# Reading a nanobody interface, substitution by substitution

The starting design is a 114-residue nanobody directed at ribosome hibernation promoting factor from Betaproteobacteria. Its CDR2 runs along a strand of the target and reaches across to a neighbouring helix. Nothing here was measured: all structures and outcomes are computed predictions.

Target: MDITITGQNIEITEALESLIHEKFNKITRHFENITDVKFILKTENHNHIAECKLHLMHSEIFSDASGSDMYKVIDDLIHKIDRQVIKIKEKTKDHHQSEGVVRKHNQ

Starting design: QVQLVESGGGLVQAEGSLRLSCLVSGDLSSDYSVGWYRQAPGKQREFVARIRGGHIKSYADSVRGRFTISKDNSKKTLYLQMGSLQPEDTAVYYCRLTDKGDYWGQGTQVTVSS

The two are predicted to dock like this:
Amino acid sequence: MDITITGQNIEITEALESLIHEKFNKITRHFENITDVKFILKTENHNHIAECKLHLMHSEIFSDASGSDMYKVIDDLIHKIDRQVIKIKEKTKDHHQSEGVVRKHNQ
Amino acid sequence: QVQLVESGGGLVQAEGSLRLSCLVSGDLSSDYSVGWYRQAPGKQREFVARIRGGHIKSYADSVRGRFTISKDNSKKTLYLQMGSLQPEDTAVYYCRLTDKGDYWGQGTQVTVSS
């Protein structure tokens, strides 16, 4: 899985890279079906924006966050993505159970 | 103790492609960052792309979707594949590595003609 980070009107520093990697590990620790993830970080006047597109085997997740502090914005974005990943994880579990193609899984 | 040797620069027509190489030698930790910066005449040096840990890739917006950074660990070589080149991409391209210290290559000229 590759992580791609792009900056618009902001330089992607090593500190921002490290923050994204650390926070995104929260998701990868419990969800394995990510093929690719792309982040876009933007600065416009005093507003910071972060966007994330997460490619999965069967779908995509897109989310964004904004605020006055890019570090907080990234944390908010990761939290939003994590919630969506959890919903997909639960939906996939229910789909497998309802179709009778159920394999034993660890919880 | 760390050396960076750039190659692959040259003259190319607009919409063309070019691949830059940066040979990395020396004693490196397991978690170093290596990438490309560029400087056009009369402008400040600007970030182009970086790769860290082999899987974290960062890009400036001006090159997003046109440039691809990659690394071949067996050859200890960093690559910048540049596509859809425009005259605004004309610059001296520098390889930069950050580990315990901060290291720069000598630069390689890329000139894009219209």
């Amino acid at each position: 899985m590759d992580i791609t980070i792009t900056g618009q009107n902001i330089e992607i520093t090593e500190a921002l890279e490290s923050l994204i990697h650390e926070k995104f590990n929260k998701i990868t620790r419990h969800f394995e079906n990510i093929t690719d993830v792309k982040f876009i970080l933007k600065t416009e006047n005093h507003n910071h924006i972060a966007e994330c597109k997460l490619h999965l085997m069967h779908s995509e997740i897109f989310s964004d966050a904004s605020g006055s502090d890019m570090y907080k914005v990234i944390d908010d974005l990761i939290h939003k993505i994590d919630r969506q990943v959890i919903k997909i994880k639960e939906k996939t579990k229910d789909h497998h159970q309802s179709e009778g193609v159920v394999r034993k899984h660890n919880q | 103790q760390v050396q960076l040797v750039e190659s692959g620069g040259g003259l190319v027509q607009a919409e063309g492609s070019l691949r830059l190489s940066c040979l990395v030698s020396g004693d490196l930790s397991s978690d170093y960052s290596v990438g490309w910066y560029r400087q056009a005449p009369g402008k400040q040096r600007e970030f182009v792309a970086r790769i860290r840990g082999g899987h974290i890739k960062s890009y400036a917006d001006s090159v997003r979707g046109r440039f691809t950074i990659s690394k071949d660990n067996s050859k200890k070589t960093l690559y910048l594949q540049m596509g859809s080149l425009q005259p605004e991409d004309t610059a001296v391209y520098y390889c930069r590595l950050t580990d315990k210290g901060d290291y720069w290559g000598q630069g390689t000229q890329v000139t894009v003609s219209s």

Numbering is sequential along each chain, with no antibody scheme. Binder residues His55, Lys57, Tyr59 and Asp61 pair backbones with the target's strand between Ile3 and Gly7. Binder Arg50 forms salt bridges with the target's loop residue Glu11 and helix residue Glu17. Each trial alters the best design so far, called the parent sequence.

## CDR1 and CDR2 at the helix

Does R52L leave the binder holding the target better or worse than the parent sequence? Worse, by prediction. Arg52 in CDR2 hydrogen-bonds to the target's Ser18 and the backbone of Glu14. Leucine's side chain can do neither, which may explain why the variant finds no reliable placement.

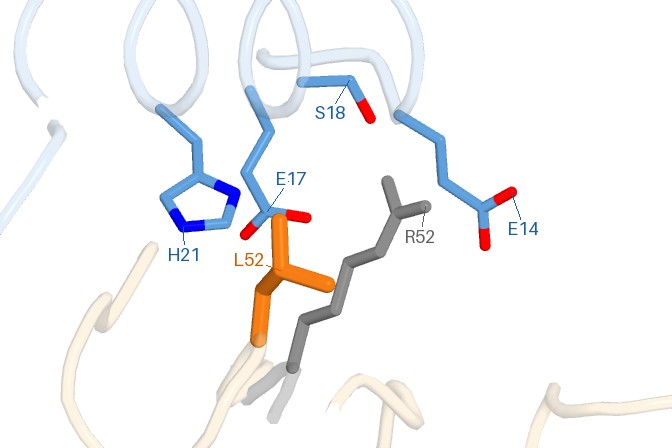
R52L near target Glu14, Glu17, Ser18 and His21, with the old side chain gray, the new one orange and target residues blue. Dashes in these pictures mark polar contacts in a single prediction; the discussion ignores those that don't recur across predictions.

How do S33A, V34I, R52F and H55I change engagement with the target? They are predicted to strengthen it, and all are carried forward. In CDR2, Phe52 replaces arginine's hydrogen bonds with packing against target Glu14, Glu17 and Ser18, while Ile55 trades a backbone bond to Ile3 for contact with His21. In CDR1, Ala33 still touches Glu14 but loses serine's hydrogen bond, and position 34 stays outside the interface. Nearby, binder Ile56 gains contact with target Ile5, and binder Asp61 loses its hydrogen bond to Gln8. Better nonpolar coverage of the helix is plausible, but no single substitution can take the credit.

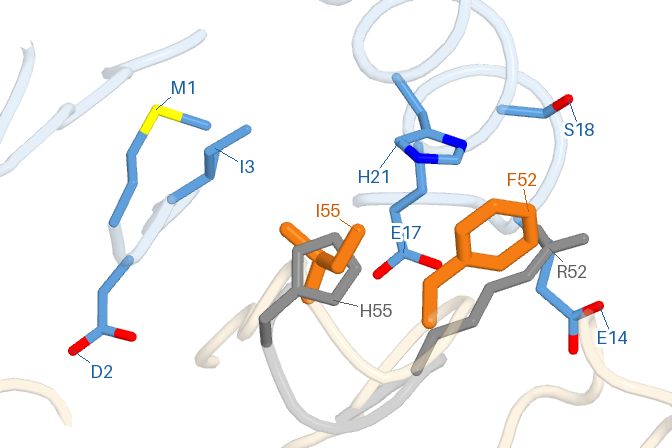
R52F and H55I with target Ile3, Glu14, Glu17, Ser18 and His21.

## The CDR3 loop

Do K100R and D102E give the target a stronger partner? Yes, a stronger one is predicted, and both join the parent sequence. These CDR3 substitutions preserve charge, and neither position contacts the target steadily before or after. However, binder Arg96 gains a salt bridge to target Glu14, suggesting an indirect effect on the loop.

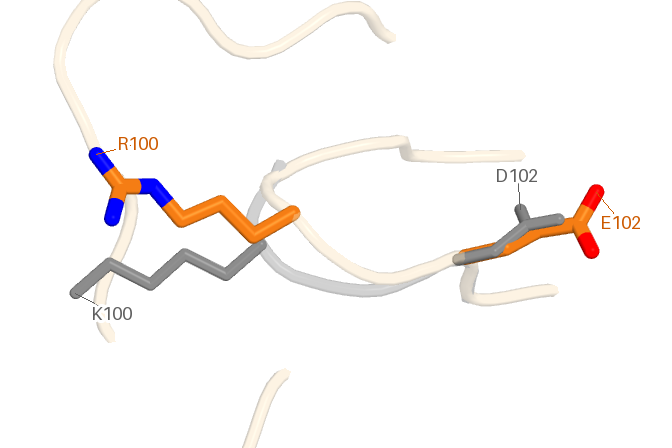
K100R and D102E, with no target residue close enough to draw.

## CDR2 along the strand

Do I55A and K57H improve recognition of the target? No, predicted recognition worsens sharply, and no dependable binding mode emerges. In the parent, Ile55 rests on target His21, and Lys57 pairs its backbone with Ile3 and Ile5. Alanine may be too short to reach the helix, or histidine may disturb the pairing; the trial cannot separate these.

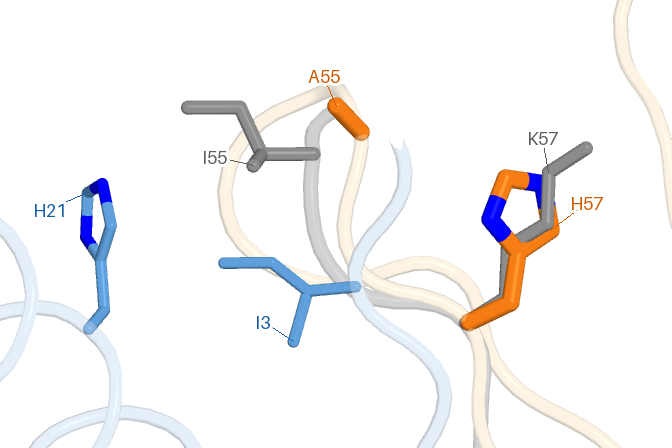
I55A and K57H overlaid on the parent's pose, with target Ile3 and His21.

Is Y59F harmful or helpful? Neither, the prediction suggests, so Tyr59 stays. Like tyrosine, phenylalanine lies against target Thr4 and bonds through its backbone to Ile5, and it adds a backbone bond to Gly7. The hydroxyl appears dispensable.

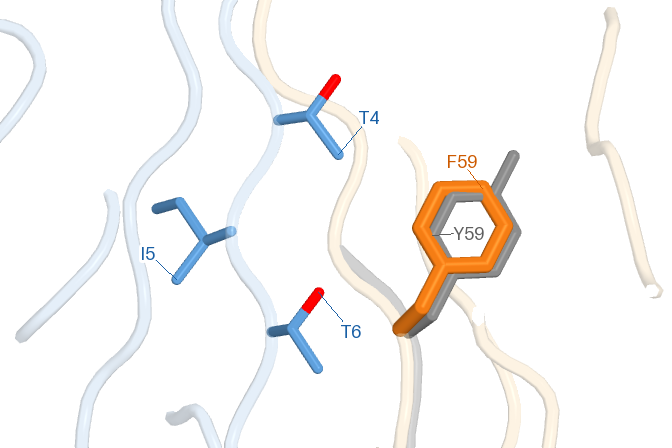
Y59F beside target Thr4, Ile5 and Thr6.

Do I55Y and I56V weaken binding? Yes, predicted binding falls greatly. Tyr55 keeps contact with target His21, adds a hydrogen bond to it, and both touches Ile3 and pairs with its backbone. The shorter Val56 retains Ile3, Ile5 and His21 but loses Glu17. Meanwhile, binder Phe52 shifts from Glu14 to His21, and binder Lys57 gains a salt bridge to Asp2. Disturbed packing on the helix may outweigh the new bonds.

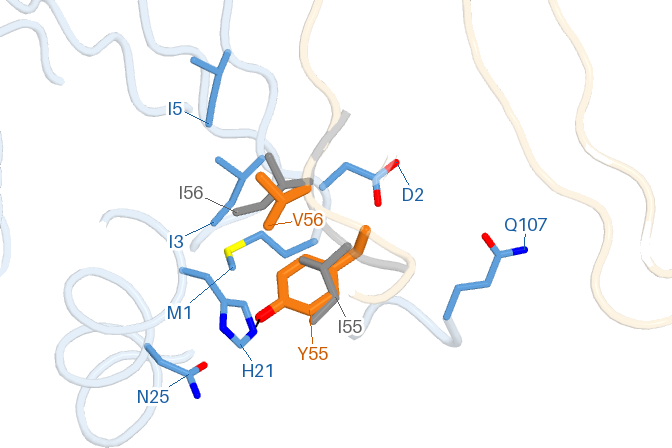
I55Y and I56V among target Asp2, Ile3, Ile5 and His21.

## Around the target's Ile12, Glu14 and Glu17

Is binding better or worse with R50N? Far worse, as modelled, with no settled position on the target. Arg50 in CDR2 bonds to the backbone of target Ile12, lies against Glu14 and forms a salt bridge with Glu17. Short, neutral asparagine probably lacks both the reach and the charge for this acidic patch.

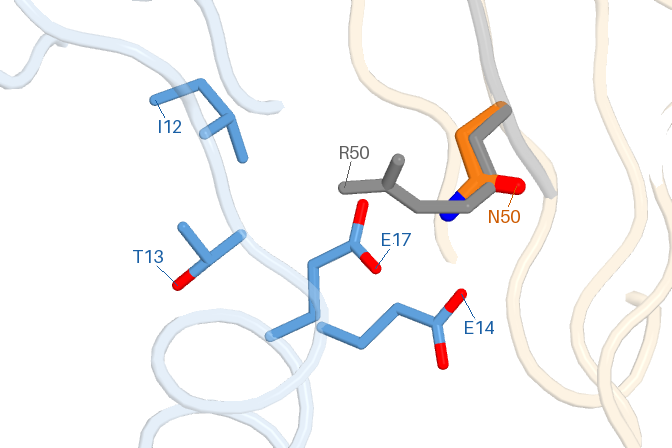
R50N overlaid on the parent's pose, with target Ile12, Glu14 and Glu17.

How does S58N affect engagement? It is expected to weaken it greatly, and the complex becomes uncertain. Ser58 in CDR2 nestles against target Ile5 and Ile12 while hydrogen-bonding to Glu17. Asparagine is also polar, so its extra bulk is the likelier problem.

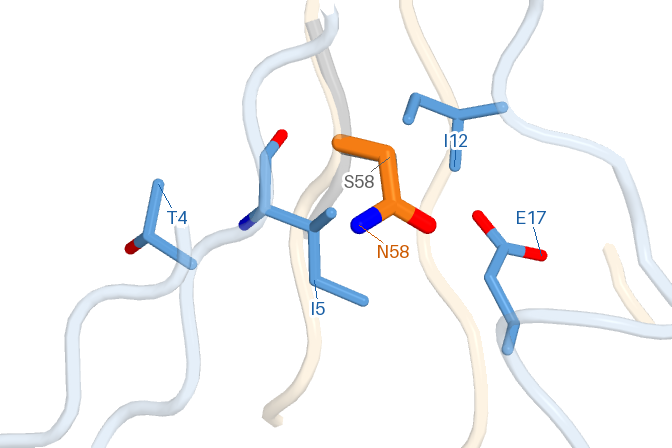
S58N overlaid on the parent's pose, with target Ile5, Ile12 and Glu17.

Do R50E, F52Y, Y59L and R96N make a stronger partner? No, the prediction is a much weaker one, lacking a credible pose. The arginine substitutions remove the basis for salt bridges to target Glu17 and Glu14, and Glu50 brings negative charge to an acidic surface. Tyr52 adds a hydroxyl to the ring facing the helix, and Leu59 replaces the ring on target Thr4. Electrostatics is a likely cause, though the individual effects are unresolved.

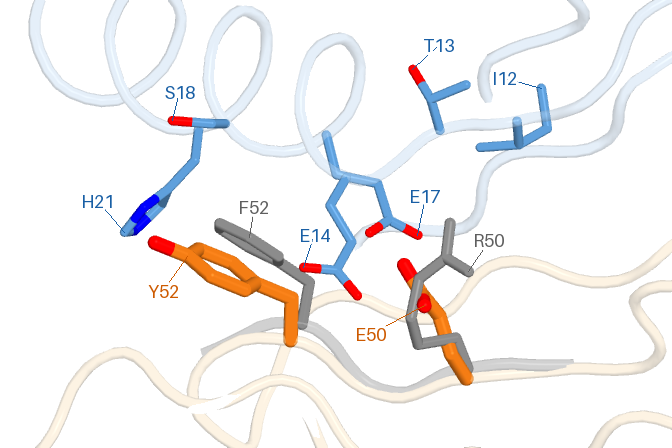
R50E and F52Y overlaid on the parent's pose, with target Ile12, Glu14, Glu17 and Ser18.

Does R50V improve recognition? No, computed recognition is far poorer, with no convincing placement. Valine's side chain can neither bond to the target's Ile12 backbone nor pair with Glu17. Together with the asparagine result, this suggests position 50 needs length and positive charge.

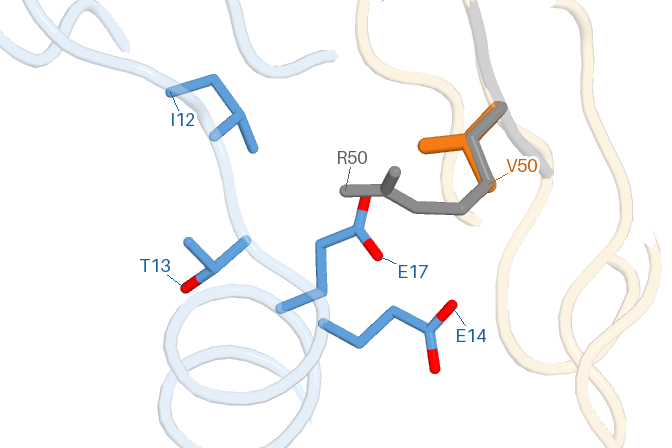
R50V overlaid on the parent's pose, with target Ile12, Glu14 and Glu17.

## The helix face and the strand edge

Are F52M and R96Y harmful or helpful? Very harmful, according to the prediction, which yields no trustworthy complex. Flexible methionine replaces the ring covering target Glu14, Glu17 and Ser18, while tyrosine cannot reproduce Arg96's salt bridge to Glu14. Either loss could be responsible.

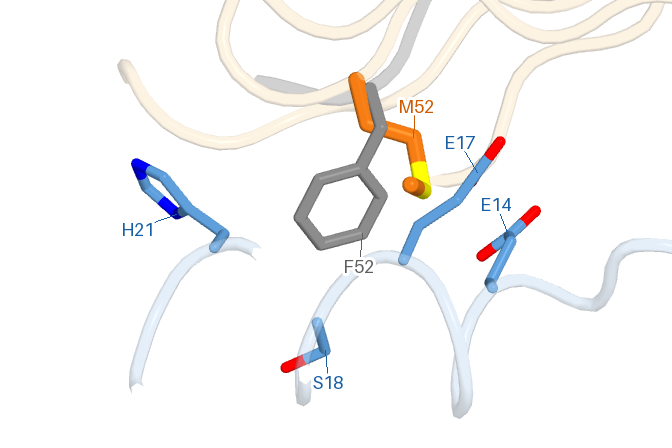
F52M overlaid on the parent's pose, with target Glu14, Glu17, Ser18 and His21.

Does F52Q weaken binding? Yes, by a wide predicted margin. Gln52 hydrogen-bonds to target Glu17, Ser18 and the Glu14 backbone, but of phenylalanine's packing it keeps only Glu17. Elsewhere in the binder, Arg50 gains a salt bridge to Glu14, Ile55 a backbone bond to Ile3, and Ser58 packing against Glu17. Exposed polar groups already bond well with water, so these gains may not repay the loss of the ring's broad surface.

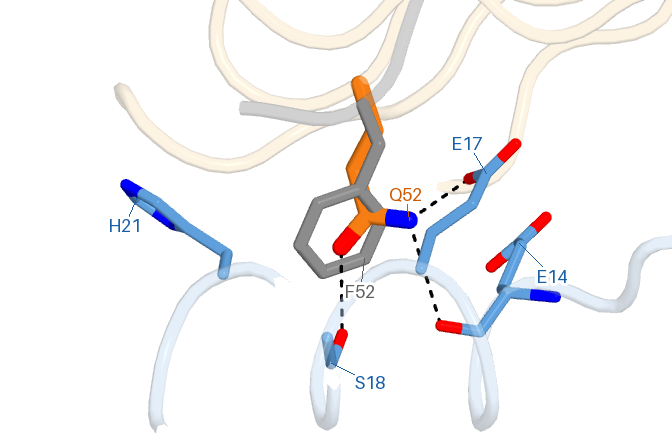
F52Q against target Glu14, Glu17, Ser18 and His21.

Do F52I and Y59F leave the binder better or worse off? Far worse off in predicted binding, and without a well-defined pose. Y59F alone preserves the contact with target Thr4 and makes little difference, so suspicion falls on F52I. Branched isoleucine probably cannot cover the helix as a flat ring does.

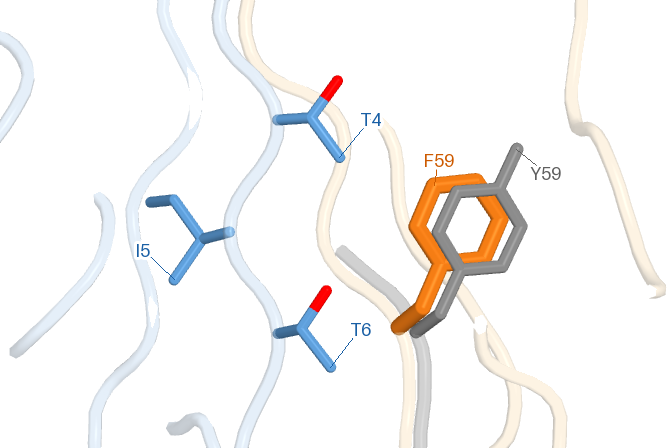
Y59F with target Thr4, Ile5 and Thr6.

What do S58L and T98I do to engagement? They weaken it severely in the prediction, leaving the placement unresolved. Leucine may crowd Ser58's niche beside target Ile5 and Ile12, and it cannot hydrogen-bond to Glu17. In CDR3, isoleucine removes the hydroxyl with which Thr98 bonds to target Glu14. Their separate costs are unknown.

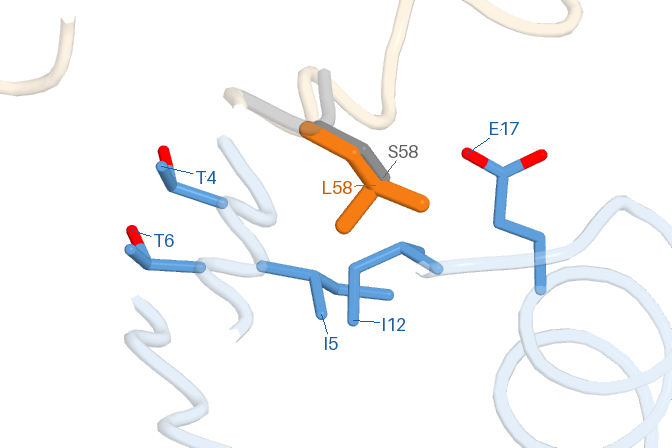
S58L overlaid on the parent's pose, with target Ile5, Ile12 and Glu17.

Does Y59D offer the target a stronger partner? No, a far weaker one is expected, with no clear binding mode. Aspartate removes the ring lying on target Thr4 and introduces a charge beside the paired backbones. Since phenylalanine is tolerated, the ring seems to be what matters.

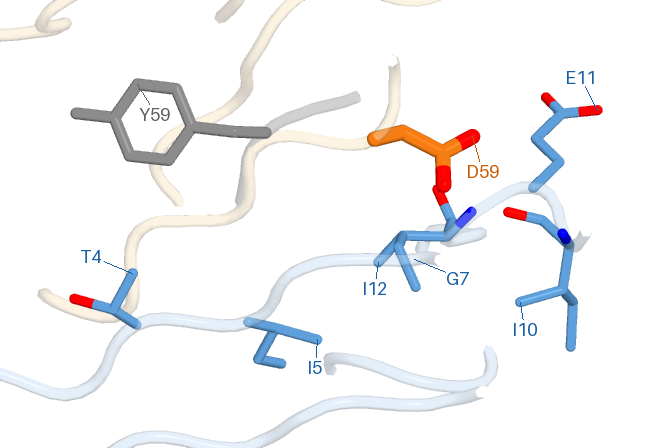
Y59D overlaid on the parent's pose, with target Thr4, Ile5, Gly7 and Glu11.

Does G53R improve recognition? Yes, predicted recognition improves, and the substitution is kept. Neither glycine nor arginine at this CDR2 position touches the target steadily. Binder Arg50 gains packing against Glu17, while binder Ala33 loses its contact with Glu14. These small shifts do not clearly explain the gain.

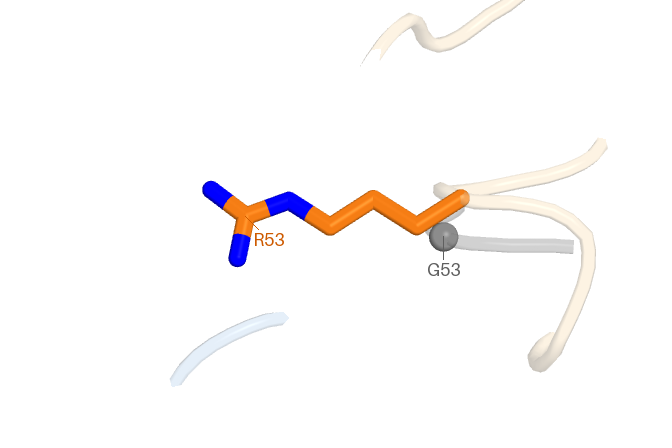
G53R, with no target residue near enough to draw.

## What this target wants

The best design carries S33A, V34I, R52F, G53R, H55I, K100R and D102E. It is predicted to bind far better than the start, with a confidently modelled interface.

Final design: QVQLVESGGGLVQAEGSLRLSCLVSGDLSSDYAIGWYRQAPGKQREFVARIFRGIIKSYADSVRGRFTISKDNSKKTLYLQMGSLQPEDTAVYYCRLTDRGEYWGQGTQVTVSS

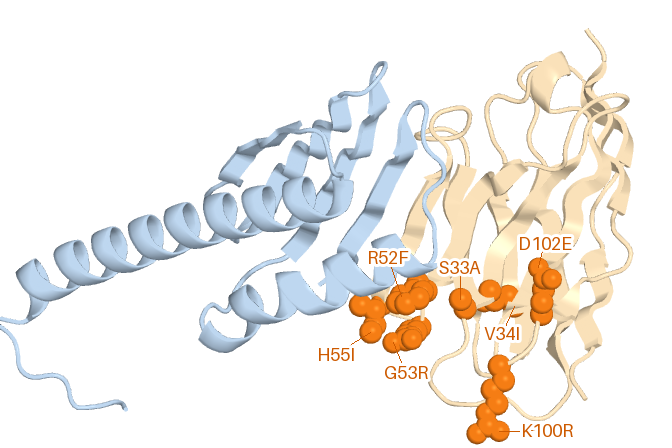
The final complex, with the target pale blue, the binder pale orange and side chains that differ from the start as orange spheres.

The predictions favor a binder that pairs with the target's strand through the backbones of positions 57, 59 and 61, with tyrosine or phenylalanine at 59 lying on Thr4. Against the helix, they favor phenylalanine at 52 and isoleucines at 55 and 56 covering His21, although those isoleucines are tested only in combinations. Position 58 appears to need a small polar side chain such as serine.

For the acidic patch, they favor Arg50 facing target Glu17 and, with less direct evidence, Arg96 and Thr98 facing Glu14. They argue against shortening or neutralizing Arg50, enlarging Ser58, putting aspartate at 59, or exchanging Phe52's packing for hydrogen bonds.